A loop methionine stands out on the surface of bacterial arsenate reductase, the target here: it offers a flexible hydrophobic side chain within a largely helical site rich in charged and polar residues. The binder is a nanobody, and both chains are numbered sequentially, without an antibody numbering scheme.

Target sequence: MTITFYCYPKCGTCRKAKNWFDTNGVGFVEHHIVEDTPSKALVKELIERSELDIKKFFNTSGQKYRELNLKDKLNDMTFDEKLDVLTSDGMLMKRPLTFDENHVTVGFKEAQFEQTWK

Starting binder sequence: QVQLVETGGGLVQPGGSLRLSCTASGFTINDYAMNWVRQAPGKGLEWLSLILKRVDVTSYADSVKGRFTISRDNAKNTLYLQMNSLQPDDTAVYFCARSKDLKLTGSLERLHHWGQGTQVTVSS

In the starting design, the binder's CDR2 loop rests Leu52 on target Val85, Val55 on Met77 and Glu81, and Val57 on Leu68, while its Asp56 makes a backbone hydrogen bond to Lys73. In CDR3, Leu102, Lys103 and Leu104 lie along target Asp84, Thr87, Ser88 and Asp89. Framework Lys65 adds a salt bridge to target Glu67.

Each round modifies the parent sequence, meaning the best design so far, and is compared with it. All structures and binding effects are computed, so experiments might show something different.

## Round 1: positions 54 and 104

Substituting arginine 54 to tryptophan and leucine 104 to lysine is expected to reduce affinity sharply. In the parent sequence, Arg54 only grazes target Glu81, whereas Leu104 lies against target Ser88 and Asp89 and shares a backbone hydrogen bond with Ser88. The variant cannot be placed reliably on the target. Either added bulk in CDR2 or a new charge in CDR3 could be responsible.

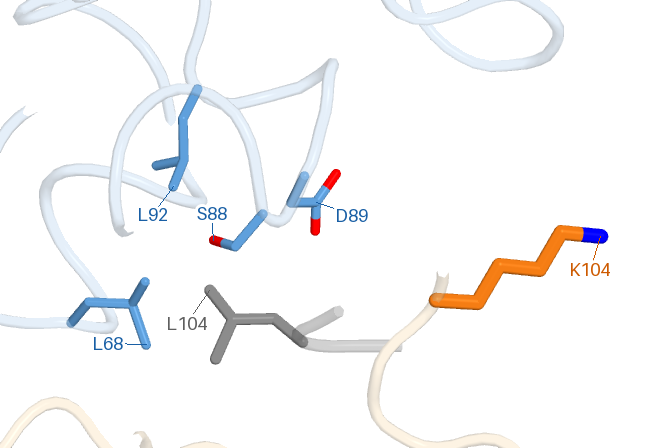
Leucine 104 to lysine, overlaid on the parent's pose, with the old side chain gray, the new one orange, and target Leu68, Ser88, Asp89 and Leu92 blue. In every panel, a dashed line is a polar contact in that particular model; the text goes by what most predictions agree on, which may be fewer bonds.

## Round 2: position 54

Arginine 54 to serine is predicted to be beneficial. The small serine settles against target Glu81, which the arginine hardly reaches, although binder Lys65 loses its salt bridge to target Glu67. A close fit may matter more here than a positive charge beside the glutamate. Ser54 is carried forward.

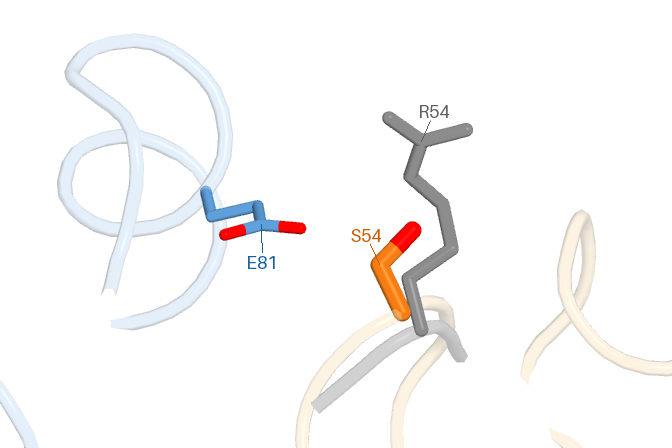
Arginine 54 to serine, beside target Glu81.

## Round 3: positions 53 and 56

Together, lysine 53 to tyrosine and aspartate 56 to glutamine are predicted to be strongly deleterious. In the current parent sequence, Lys53 forms a salt bridge with target Asp84, and Asp56 keeps its backbone hydrogen bond to target Lys73. With both CDR2 charges removed, no dependable binding mode emerges, and this round cannot apportion the loss.

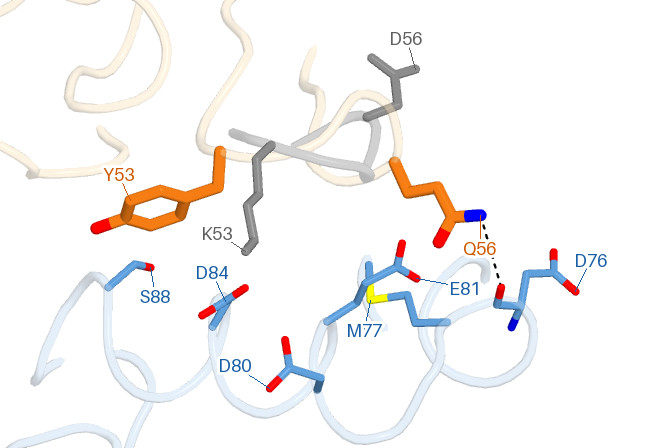
Lysine 53 to tyrosine and aspartate 56 to glutamine, with target residues including Met77, Glu81 and Asp84.

## Round 4: position 53

A large reduction in affinity is expected from lysine 53 to proline. Proline cannot replace the salt bridge to target Asp84, and its ring restricts the backbone, which may distort CDR2. The modelled complex is too uncertain to distinguish these effects.

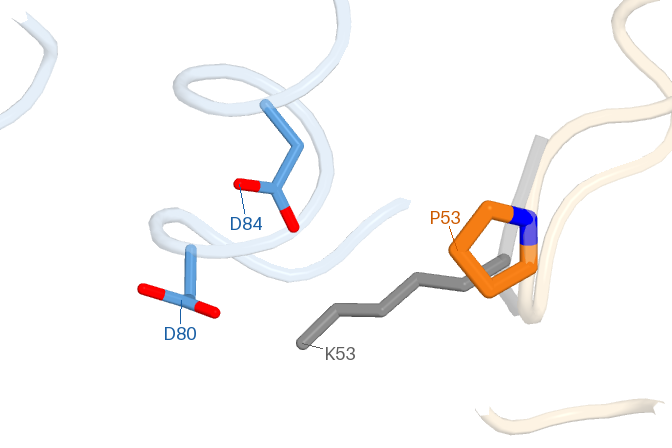
Lysine 53 to proline, near target Asp80 and Asp84.

## Round 5: position 56

On its own, aspartate 56 to glutamine is predicted to be highly deleterious. The parent's hydrogen bond to target Lys73 uses the backbone and could in principle survive, yet the variant has no well-defined placement. The aspartate side chain may therefore help to shape the loop or complement the lysine's positive charge.

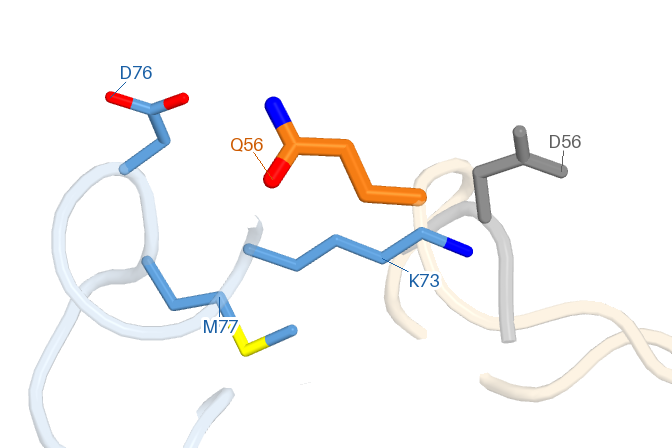
Aspartate 56 to glutamine, with target Lys73, Asp76 and Met77.

## Round 6: position 55

Changing valine 55 to glutamine is expected to reduce affinity greatly. Valine sits against target Met77 and Glu81, where a compact nonpolar group suits the methionine and the glutamate's methylene groups. A longer, polar amide probably fits this patch poorly, though its contacts cannot be assigned with confidence.

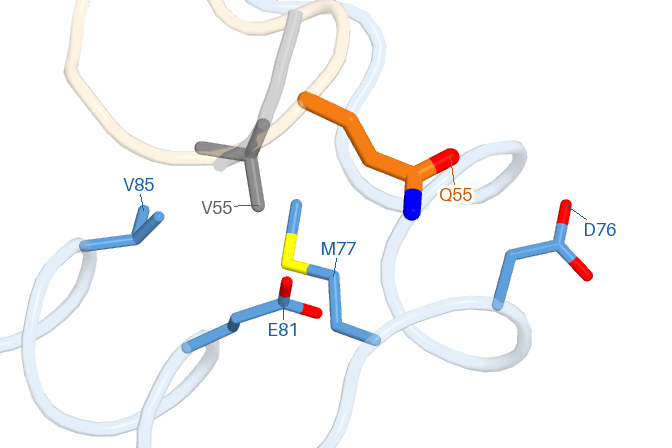
Valine 55 to glutamine, among target Asp76, Met77, Glu81 and Val85.

## Round 7: position 56

Aspartate 56 to threonine is predicted to be severely deleterious. No trustworthy complex remains in which to follow the bond to target Lys73. Since a short polar residue fares badly just as the longer glutamine does, polarity alone seems insufficient, and aspartate's charge or particular geometry is the likelier requirement.

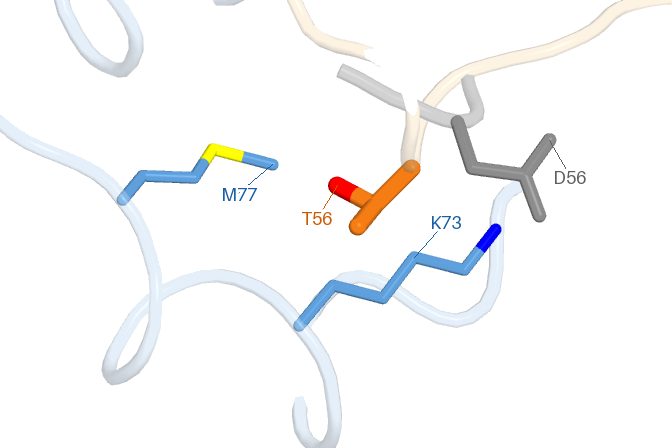
Aspartate 56 to threonine, near target Lys73 and Met77.

## Round 8: position 52

With leucine 52 to threonine, affinity is expected to fall steeply. This CDR2 leucine makes a hydrophobic contact with target Val85. Threonine is shorter and more polar, so it plausibly leaves the valine less well covered, but the variant's position on the target is unresolved.

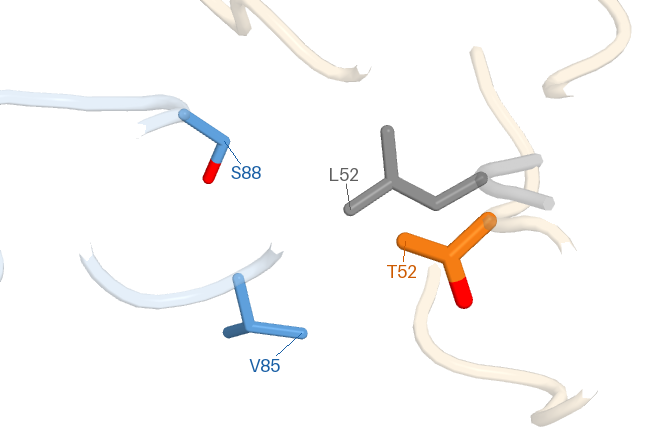
Leucine 52 to threonine, with target Val85 and Ser88.

## Round 9: positions 102 and 112

Combining leucine 102 to valine with histidine 112 to aspartate is expected to enhance affinity. Valine leans on target Asp84 as leucine does, and position 112 has no persistent target contact before or after. The contacts do not explain the gain, and neither CDR3 substitution can be credited separately. Both enter the parent sequence.

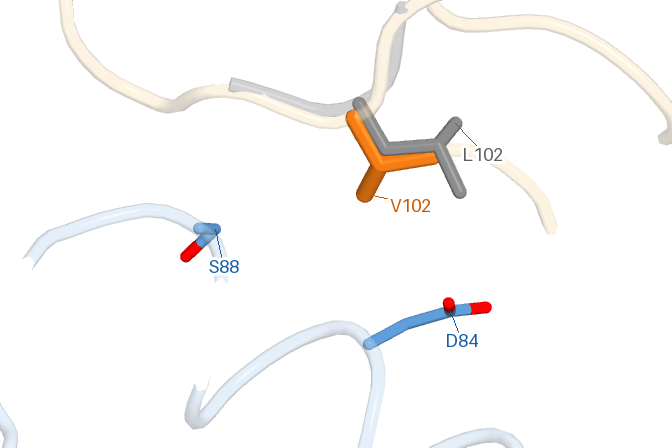
Leucine 102 to valine, beside target Asp84 and Ser88.

## Round 10: position 52

In the updated parent sequence, leucine 52 to threonine is again predicted to be strongly deleterious. Removing the leucine that covers target Val85 once more leaves no convincing complex, suggesting that the altered CDR3 cannot compensate for this hydrophobic contact.

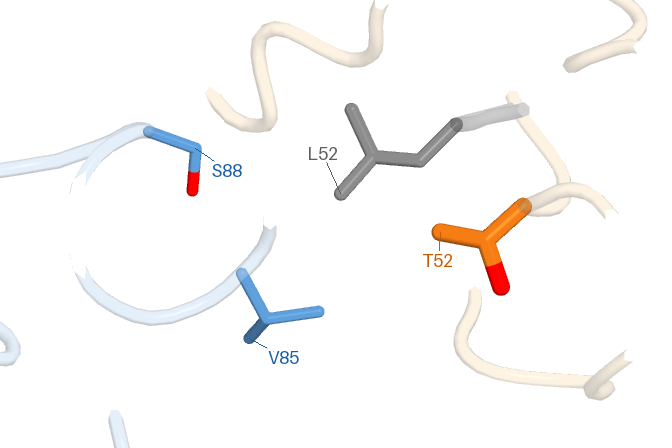
Leucine 52 to threonine, shown against target Val85 and Ser88.

## Round 11: position 102

Valine 102 to asparagine is predicted to be beneficial. Whereas valine rests on target Asp84, asparagine only brushes Asp84 and Ser88. Elsewhere, binder Leu52 gains contact with target Ser88 and binder Leu104 with target Leu68, while binder Lys53 comes near the like charge of target Lys40. A polar residue may suit this acidic edge and let the leucines seat more fully, outweighing any repulsion. Asn102 is retained.

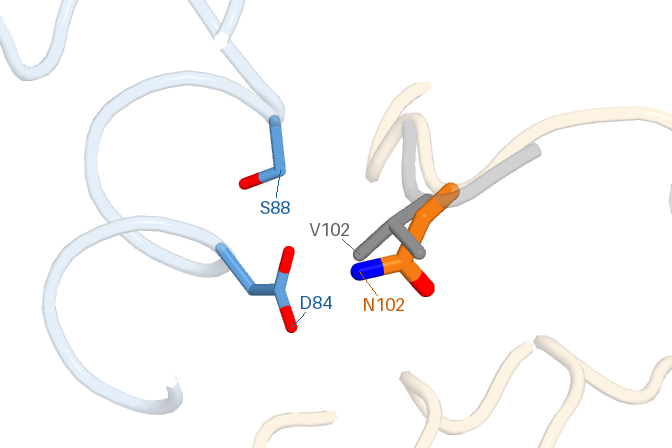
Valine 102 to asparagine, with target Asp84 and Ser88.

## Round 12: positions 102 and 104

Asparagine 102 to glutamine, paired with leucine 104 to asparagine, is expected to reduce affinity substantially. In the parent sequence, Leu104 touches target Leu68, Ser88 and Asp89 and bonds to the Ser88 backbone, while Asn102 is peripheral. Loss of the leucine is thus the more plausible cause, but the substitutions are not separated and the variant's binding geometry is uncertain.

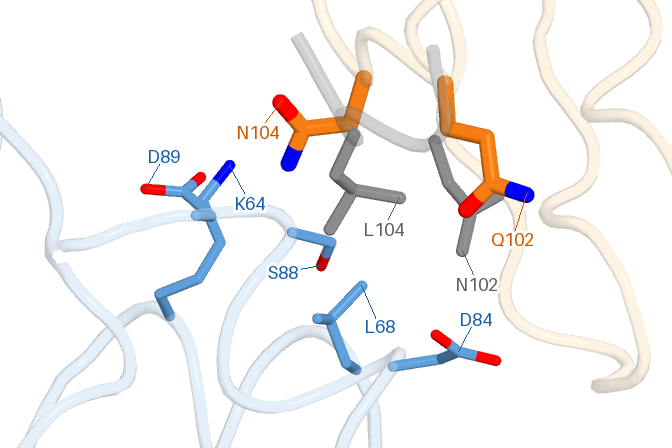
Leucine 104 to asparagine and asparagine 102 to glutamine, overlaid on the parent's pose, with target Lys64, Leu68, Asp84, Ser88 and Asp89.

## Round 13: position 53

Made alone, lysine 53 to tyrosine is predicted to be highly deleterious. Tyrosine lies against target Asp84 and hydrogen bonds to it, and the positive charge near target Lys40 is gone. These apparent advantages seem not to repay the lost salt bridge to Asp84, and the bulky ring may carry a cost of its own.

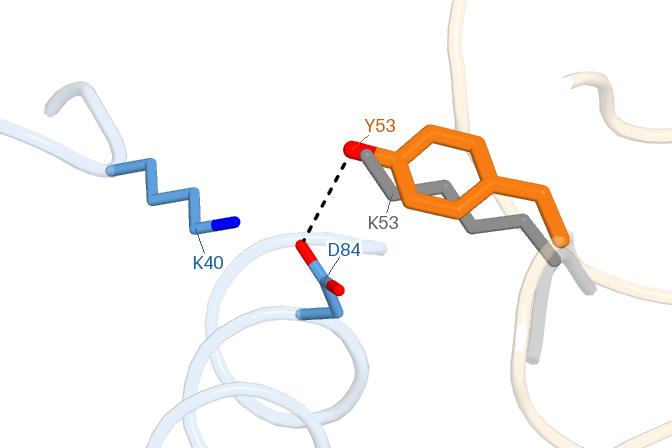
Lysine 53 to tyrosine, near target Lys40 and Asp84.

## Round 14: position 53

Reduced affinity is expected for lysine 53 to glycine. Glycine scarcely meets target Asp84, and the salt bridge disappears. Binder Ser54 now hydrogen bonds to Asp84 and binder Val55 reaches target Val85, but Asp56 loses its backbone bond to target Lys73. This partial compensation may explain why the penalty is milder than with tyrosine or proline.

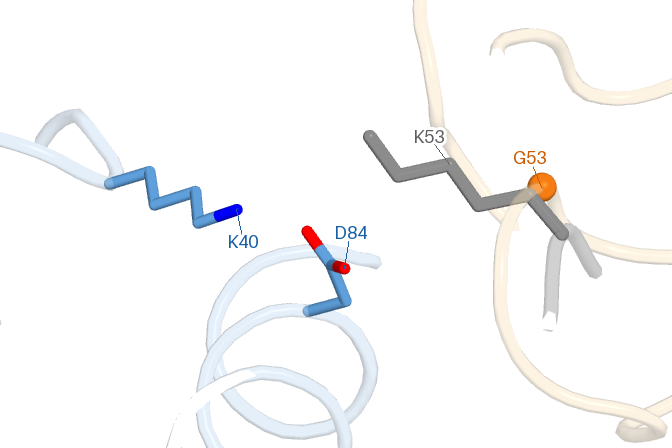
Lysine 53 to glycine, with target Lys40 and Asp84.

## Round 15: positions 55 and 104

Valine 55 to glutamate with leucine 104 to phenylalanine is predicted to be severely deleterious. Glutamate puts a negative charge where valine meets target Met77 and the acidic Glu81, while phenylalanine may crowd the space bordered by target Leu68, Ser88 and Asp89. Without a reliable complex or the single variants, both explanations remain tentative.

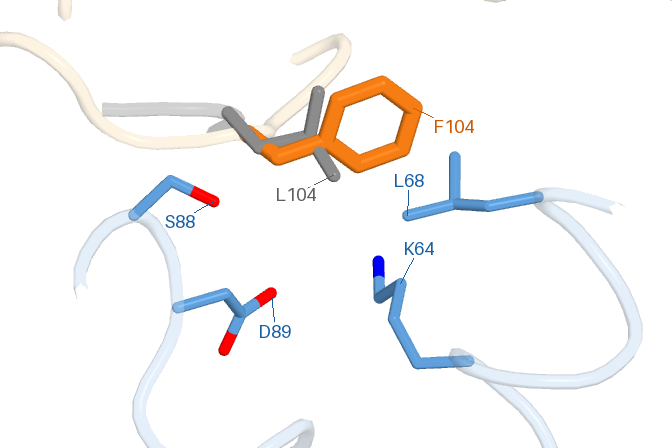
Leucine 104 to phenylalanine, among target Lys64, Leu68, Ser88 and Asp89.

## What the predictions favor

The best design is that of round 11, which differs from the start by arginine 54 to serine, leucine 102 to asparagine and histidine 112 to aspartate. It is expected to bind far better than the starting design, and its interface is modelled with confidence.

Final binder sequence: QVQLVETGGGLVQPGGSLRLSCTASGFTINDYAMNWVRQAPGKGLEWLSLILKSVDVTSYADSVKGRFTISRDNAKNTLYLQMNSLQPDDTAVYFCARSKDNKLTGSLERLDHWGQGTQVTVSS

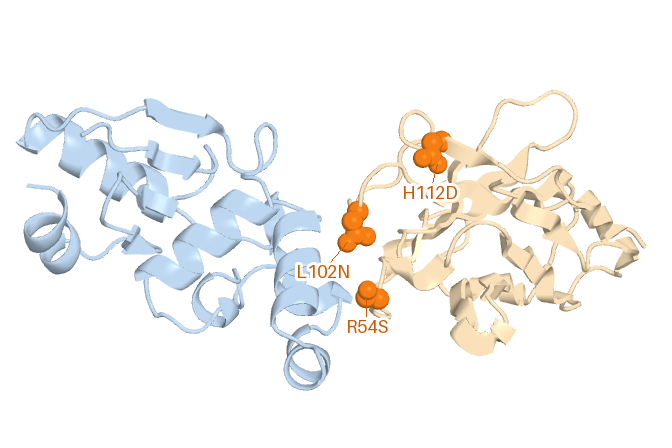
The final complex, with the target pale blue, the binder pale orange, and the substituted Ser54, Asn102 and Asp112 as orange spheres.

The predictions favor an interface carried by binder positions 52 to 57 and 103 to 104. Aliphatic side chains are preferred at 52, against target Val85 and Ser88, and at 55, against Met77 and Glu81. Leucine also appears suited to 104, beside target Leu68, although it is only ever replaced in paired substitutions. Among charged residues, the favored choices are lysine at 53, bridging to target Asp84, and aspartate at 56, next to target Lys73. Binder Val57 contacts target Leu68 and Lys103 bonds to the backbone of target Thr87, but neither is varied.

Positions 54 and 102 do best with small polar residues, serine and asparagine, while the separate value of Asp112 is unknown. The predictions argue against polar replacements at 52 or 55, against removing the charge at 53 or 56 and, less certainly, against charged, polar or aromatic side chains at 104.